How can a binder grip a site where oily and charged groups sit side by side? The target, a SiaC family regulatory phosphoprotein domain-containing protein from a Crocinitomicaceae bacterium, presents a patch made mostly of loops, mixing hydrophobic, basic and acidic side chains. Covering it means shedding water without stranding a charge.

The target sequence: MLEHFTHKGDVKSPNIILDPAGVMEFQGRSLPENAKEIFTPVFEWMNKYSENPAQTTDINFKLEYFNTTSSKMIFEVLKIAESLIKDGHKVNLNWHYEREDPDLKDEGVLISSNLDVELNFVEIDEFDFDHF

The starting binder, a nanobody: DVQLVESGGGLVQAGGSLGLSCAASGTISNPLLMGWYRQAPGKQREMVATSFSNGRTIYADSAKGRFTISRDNAKNTVYLQMNSLKPEDTAVYYCNYDVEGPDGDLEDYWGQGTQVTVSS

Structure prediction before any mutation:
């Protein structure tokens, strides 16, 4: 039985919520010194989830800032999503960016460029994260 | 070696204003973030305001609308303008810089702190 995964975010590390019902959230900012320690459990959870995924998987990227190491971690998340898609499962990859920050949209294009996935770009006015 | 030096702390009456600054002594490459934390006696250190290299800023709820962070990238200097100060703002204020090296490794720098005291 797969349970909810949570990682509470702060100013430098992302808020992460992974729901076995197929909703996954990456929120805030990501430039942690320990990115692999944060993301390795995420990859393990998602790989286990992939054994019996929900009918629809929604992965929401709501990251207003991230560093080079974090972009590598995001790439690995997208690789797992690519595997789900190739296995015939429905996956929505929602990349949120602010209207006044088109560079963030371009980062999504770059990170996904070597994968056979399609990002849904979601333009917003301003990120609003309830807590850190 | 790089040292961060805060200045601008002191004693102020409630409702008053203070400006803090923090400069690096030594050579430091463009920081990913420059920020301010504070620690009151008997409490844990908490973030007050952070400025990211792309111009984004974030504030703790307690600081929103009263405090303004700014940075001067050419001088590797970060500022905190504190208005409408309250006794609850009394704390040691620390600046924090994070610098990303060539391989993505992070170096975390902290100042020694400057005391801010707000009297009622």

All structures and binding outcomes here are computed, and none has been measured. Residues are numbered sequentially along each chain, without an antibody scheme. Each candidate makes substitutions in the binder and is compared with the parent, the best design so far.

## Candidate 1

What follows from asparagine 54 to alanine and isoleucine 58 to leucine? A large predicted loss. Ala54 gives up asparagine's packing against target Tyr65, while Leu58 keeps target Arg29 but leaves Val11. Thinner coverage by CDR2, the second binding loop, may be the cost.

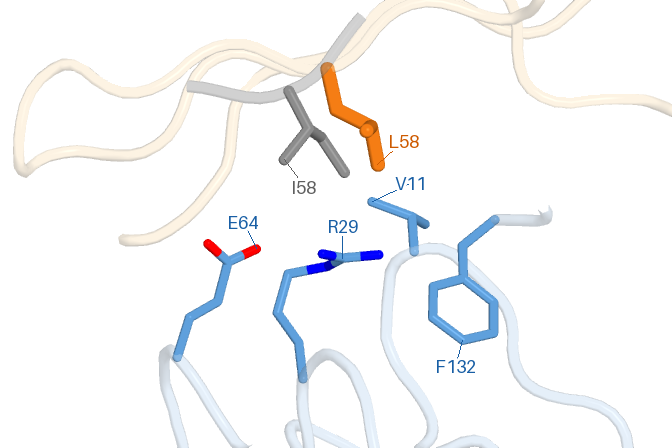
Isoleucine 58 to leucine near target Val11 and Arg29, with the old side chain gray, the new orange and target residues blue. Here and below, any dashes link polar atoms that lie close in one sampled model; a bond that most other predictions lack is treated as absent in the text.

## Candidate 2

What about asparagine 54 to serine and isoleucine 58 to phenylalanine? The pair is predicted to be deleterious. Both keep their packing partners, and Ser54 adds a hydrogen bond to target Tyr65. However, binder Ser53 loses its own bond there, and binder Arg56 its salt bridge to target Asp101.

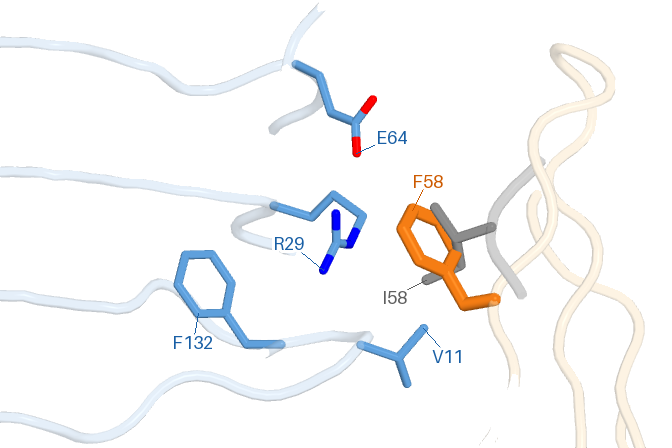
Isoleucine 58 to phenylalanine near target Val11 and Arg29.

## Candidate 3

How do leucine 33 to tyrosine, threonine 50 to tryptophan, phenylalanine 52 to aspartate and leucine 106 to histidine fare? The predicted loss is large, and no reliable complex emerges. The original residues cover target Val11, Leu31, Pro32 and Tyr65, a nonpolar surface that may resist this much added bulk and polarity.

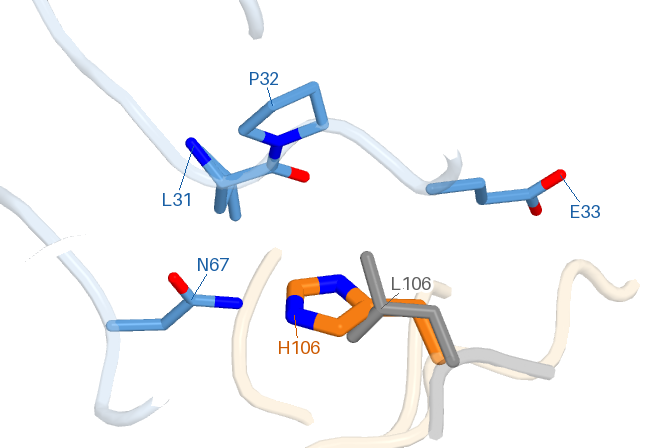
Leucine 106 to histidine, laid onto the parent's pose, near target Pro32 and Glu33.

## Candidate 4

And phenylalanine 52 to asparagine with aspartate 108 to lysine? They are predicted to be strongly deleterious, leaving the binder's placement uncertain. One removes a ring lying against target Arg29, Leu31 and Tyr65. The other reverses a charge paired with target Lys12, plausibly turning attraction into repulsion.

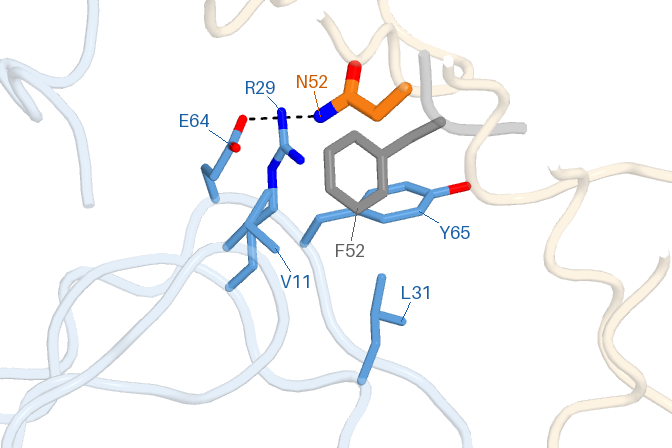
Phenylalanine 52 to asparagine near target Arg29, Leu31 and Tyr65.

## Candidate 5

What comes of asparagine 54 to histidine and aspartate 98 to tyrosine? A predicted loss. His54 still rests on target Tyr65. Tyr98, in CDR3, trades a salt bridge with target Lys12 for packing and hydrogen bonds to the backbone of target Leu31 and Glu33. Several CDR2 contacts disappear, perhaps offsetting these additions.

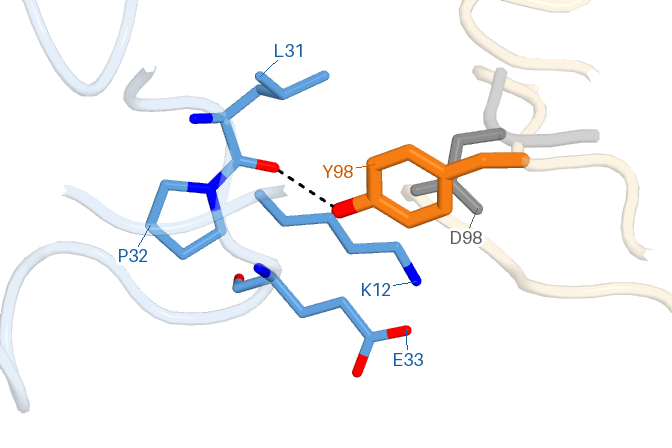
Aspartate 98 to tyrosine near target Lys12, Leu31 and Glu33.

## Candidate 6

How does the binder take arginine 56 to tyrosine and glutamate 100 to aspartate? The result is a large predicted loss with no dependable pose. Tyrosine cannot replace arginine's salt bridges to target Glu64, Glu98 and Asp101, and the shorter Asp100 may miss glutamate's hydrogen bond to target Asn67.

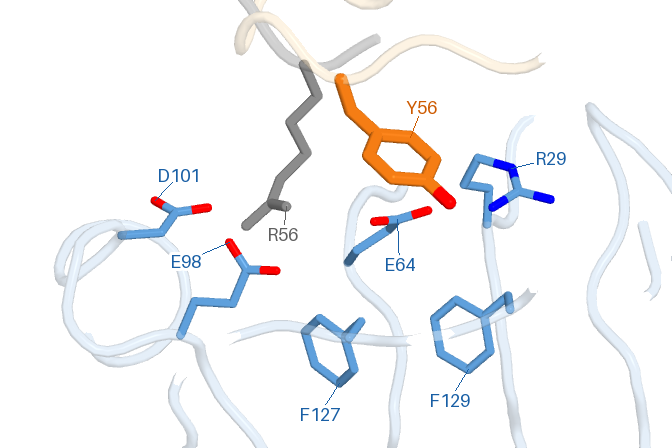
Arginine 56 to tyrosine near target Glu64, Glu98 and Asp101.

## Candidate 7

What do asparagine 96 to threonine and aspartate 98 to asparagine do? Together they are predicted to be deleterious. Thr96 drops a hydrogen bond to target Lys12, and Asn98 only grazes the lysine where aspartate formed a salt bridge. That buried-in-the-interface charge probably misses its two polar partners.

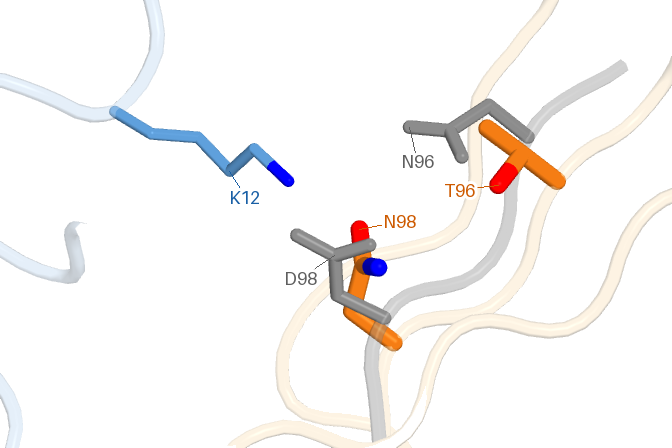
Asparagine 96 to threonine and aspartate 98 to asparagine beside target Lys12.

## Candidate 8

What happens with leucine 33 to phenylalanine, asparagine 54 to glycine, arginine 56 to lysine and aspartate 108 to tyrosine? A large loss is predicted, without a trustworthy complex. Lysine keeps the charge but lacks arginine's broad hydrogen-bonding tip, and Tyr108 cannot form a salt bridge with target Lys12. No single substitution can be blamed.

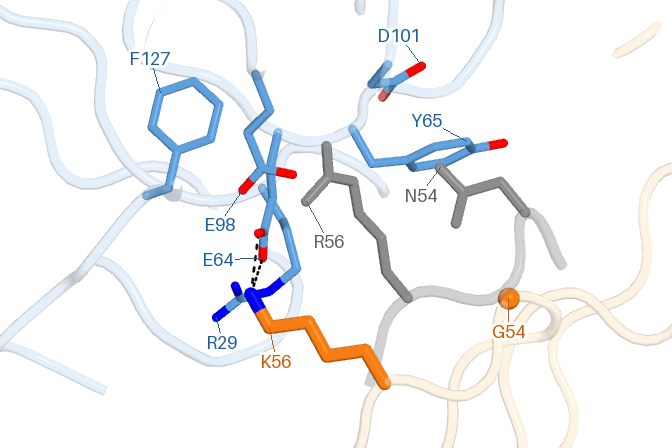
Arginine 56 to lysine and asparagine 54 to glycine near target Glu64, Tyr65 and Glu98.

## Candidate 9

Where do leucine 33 to methionine and aspartate 98 to serine lead? To a predicted loss. Met33, in CDR1, retains packing on target Lys12 and Leu31, while Ser98 replaces the Lys12 salt bridge with a hydrogen bond. Binder Phe52 slips off target Leu31, but the contacts identify no clear cause.

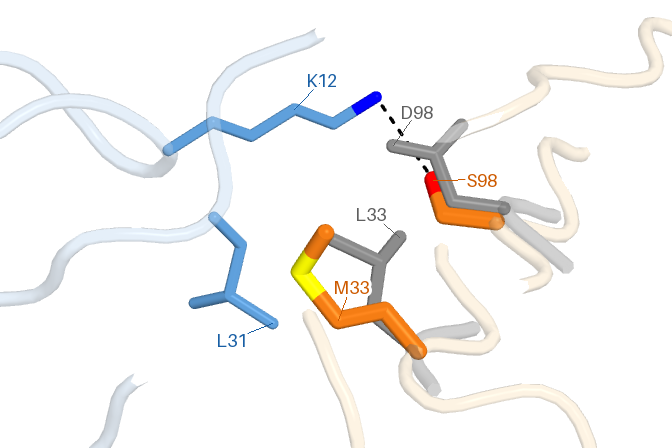
Leucine 33 to methionine and aspartate 98 to serine near target Lys12 and Leu31.

## Candidate 10

What is the effect of arginine 56 to glycine and leucine 106 to isoleucine? It is predicted to be deleterious. Gly56 forfeits all of arginine's salt bridges, and the binder shifts, moving position 106 from target Pro32 and Glu33 to Leu31, Tyr65 and Phe66. The arginine may have anchored the pose.

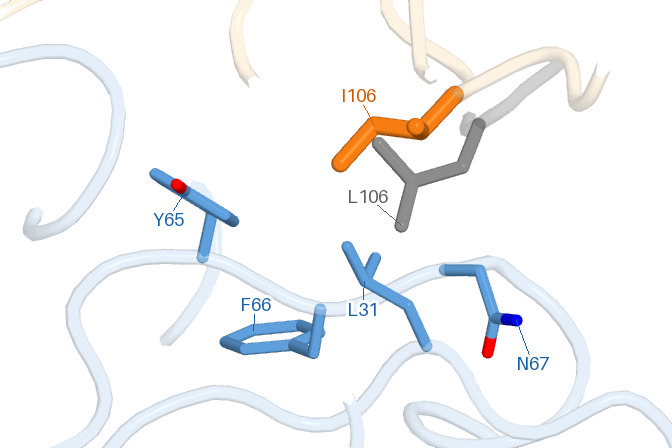
Leucine 106 to isoleucine near target Leu31, Tyr65 and Phe66, with the parent laid onto the new pose.

## Candidate 11

How do proline 31 to alanine, leucine 33 to isoleucine, phenylalanine 52 to tyrosine and asparagine 54 to histidine fare? They bring a large predicted gain and form the new parent. Tyr52 keeps the ring's packing and adds hydrogen bonds to target Arg29 and the Val11 backbone. Ile33 and His54 keep their predecessors' partners, Ala31 makes no lasting contact, and CDR3 gains bonds to target Asn67 and Thr69. The tyrosine hydroxyl is a plausible contributor, though its effect is not isolated.

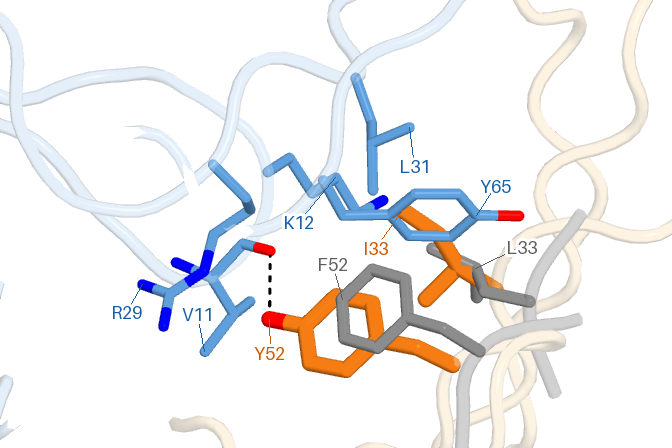
Phenylalanine 52 to tyrosine and leucine 33 to isoleucine near target Val11, Lys12, Arg29 and Leu31.

## Candidate 12

What about histidine 54 to lysine, glutamate 100 to tyrosine, aspartate 103 to glutamate and glycine 104 to aspartate? A loss is predicted. Lys54 gains a salt bridge to target Asp101, Asp104 takes over the bonds to target Thr68 that Tyr100 abandons, and Glu103 stays clear. Binder Ile33 and Tyr52 both leave target Leu31, which may outweigh the new charge pair.

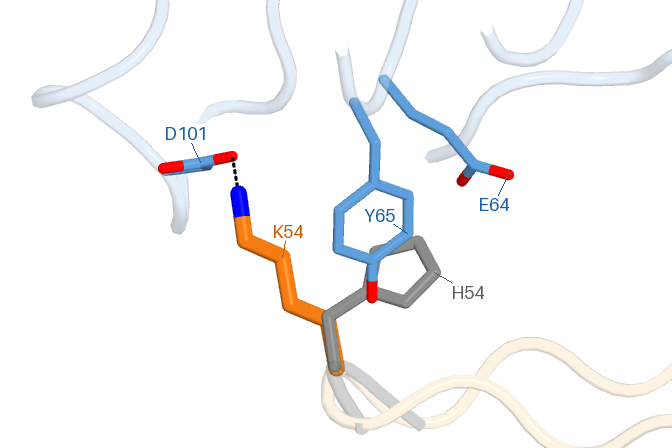
Histidine 54 to lysine near target Tyr65 and Asp101, with the parent laid onto the new pose.

## Candidate 13

What comes of aspartate 105 to glycine and leucine 106 to isoleucine? The pair is predicted to be beneficial and carries forward. Gly105 surrenders a hydrogen bond to target Thr69, but binder Gly104 gains one, backbone to backbone. Position 106 keeps target Pro32 and exchanges Leu31 for Glu33 and Asn67. Isoleucine accompanied a predicted loss in candidate 10, so context seems to matter.

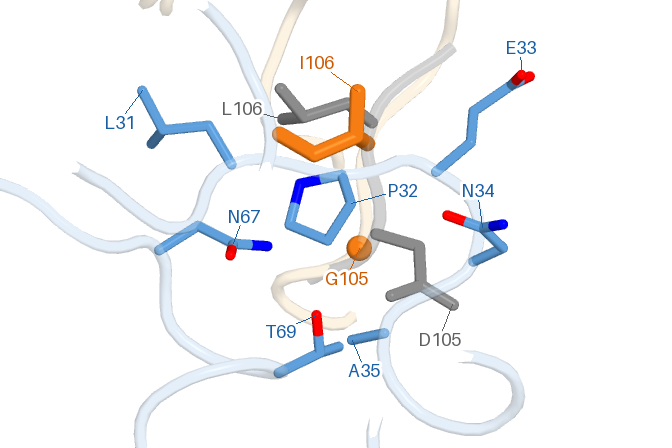
Leucine 106 to isoleucine and aspartate 105 to glycine near target Pro32, Glu33, Asn67 and Thr69.

## Candidate 14

And serine 53 to phenylalanine, arginine 56 to serine, aspartate 98 to asparagine and glutamate 100 to threonine? The predicted loss is large, and the binder finds no convincing position. The replaced side chains bonded to target Tyr65, Glu64, Glu98, Lys12 and Thr68, so polar support probably weakens across the site.

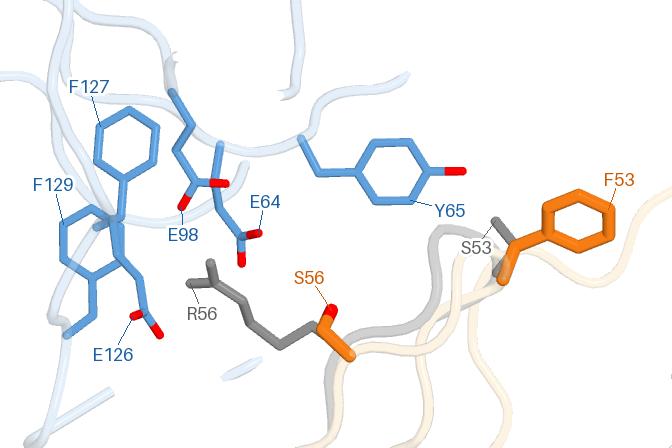
Arginine 56 to serine and serine 53 to phenylalanine, laid onto the parent's pose, near target Glu64, Tyr65 and Glu98.

## Candidate 15

What follows from aspartate 98 to serine and glycine 105 to aspartate? A predicted gain, making this the parent. Ser98 exchanges the salt bridge to target Lys12 for a hydrogen bond, while the restored Asp105 bonds to target Thr69 through backbone and side chain. Binder Ile106 also reaches target Leu31. Ser98 featured in candidate 9's predicted loss, so its value may depend on its neighbors.

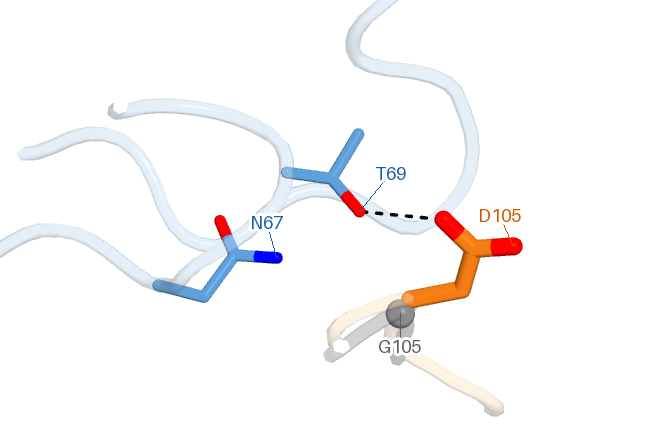
Glycine 105 to aspartate near target Asn67 and Thr69.

## Candidate 16

How does the binder take leucine 32 to phenylalanine, tyrosine 52 to arginine, arginine 56 to asparagine and isoleucine 106 to threonine? The set is predicted to be strongly deleterious. Phe32 broadens its packing, but Thr106 swaps packing for hydrogen bonds. Arg52 loses the ring's contacts and, though paired with target Glu64, sits near the positive target Arg29. Asn56 bonds to the target Phe127 backbone, probably poor compensation for two salt bridges.

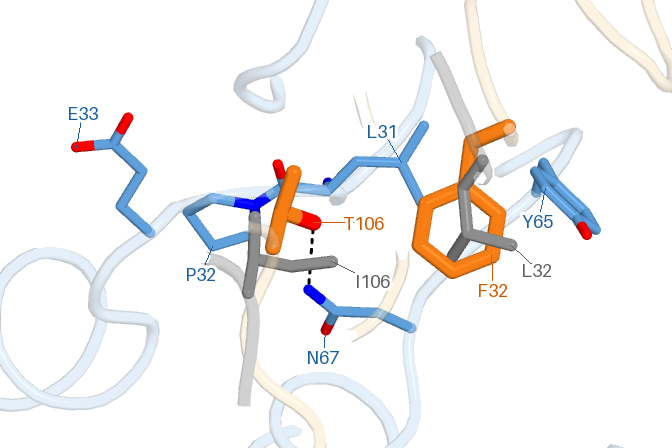
Isoleucine 106 to threonine and leucine 32 to phenylalanine near target Leu31, Pro32, Tyr65 and Asn67.

## Candidate 17

What do arginine 56 to tyrosine and isoleucine 106 to tyrosine do? They give a large predicted loss and no credible pose. The salt bridges to target Glu64 and Glu98 cannot form, and a ring may crowd isoleucine's niche among target Leu31, Pro32, Glu33 and Asn67.

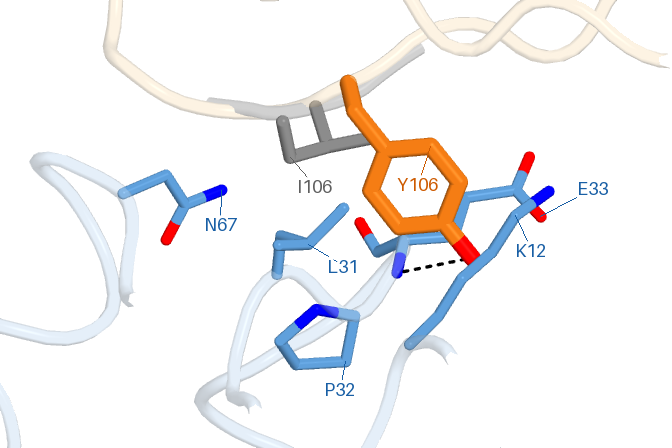
Isoleucine 106 to tyrosine near target Leu31, Pro32, Glu33 and Asn67.

## What the predictions favor

Candidate 15 is the overall best, a large predicted gain over the start with a confidently modelled interface. It carries Ala31, Ile33, Tyr52, His54, Ser98 and Ile106.

Its sequence: DVQLVESGGGLVQAGGSLGLSCAASGTISNALIMGWYRQAPGKQREMVATSYSHGRTIYADSAKGRFTISRDNAKNTVYLQMNSLKPEDTAVYYCNYSVEGPDGDIEDYWGQGTQVTVSS

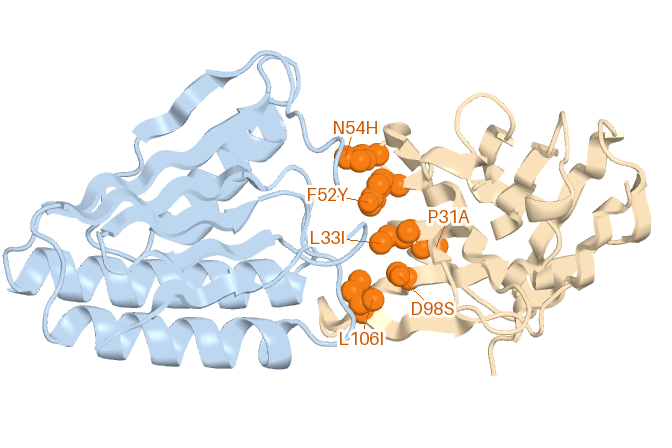
The final complex, target pale blue and binder pale orange, with side chains that differ from the start as orange spheres.

The predictions favor a hydrophobic center: binder Leu32, Ile33 and Ile106 around target Leu31, framework Met47 with Thr50 and Ile58 on target Val11, and Tyr52 packing and hydrogen bonding at once. Around it, they favor Arg56 facing target Glu64 and Glu98, and polar Asn96 and Ser98 with acidic Asp108 at target Lys12. Binder Ser53 and His54 meet target Tyr65, while Glu100, Gly104 and Asp105 supply hydrogen bonds from target Asn67 to Thr69.

Because substitutions always come in groups, the cautions are inferences. The predictions argue against replacing binder Arg56 or Asp108, removing the ring at 52, putting rings at 33 or 106, and stripping both binder positions 96 and 98 of their bonds to target Lys12.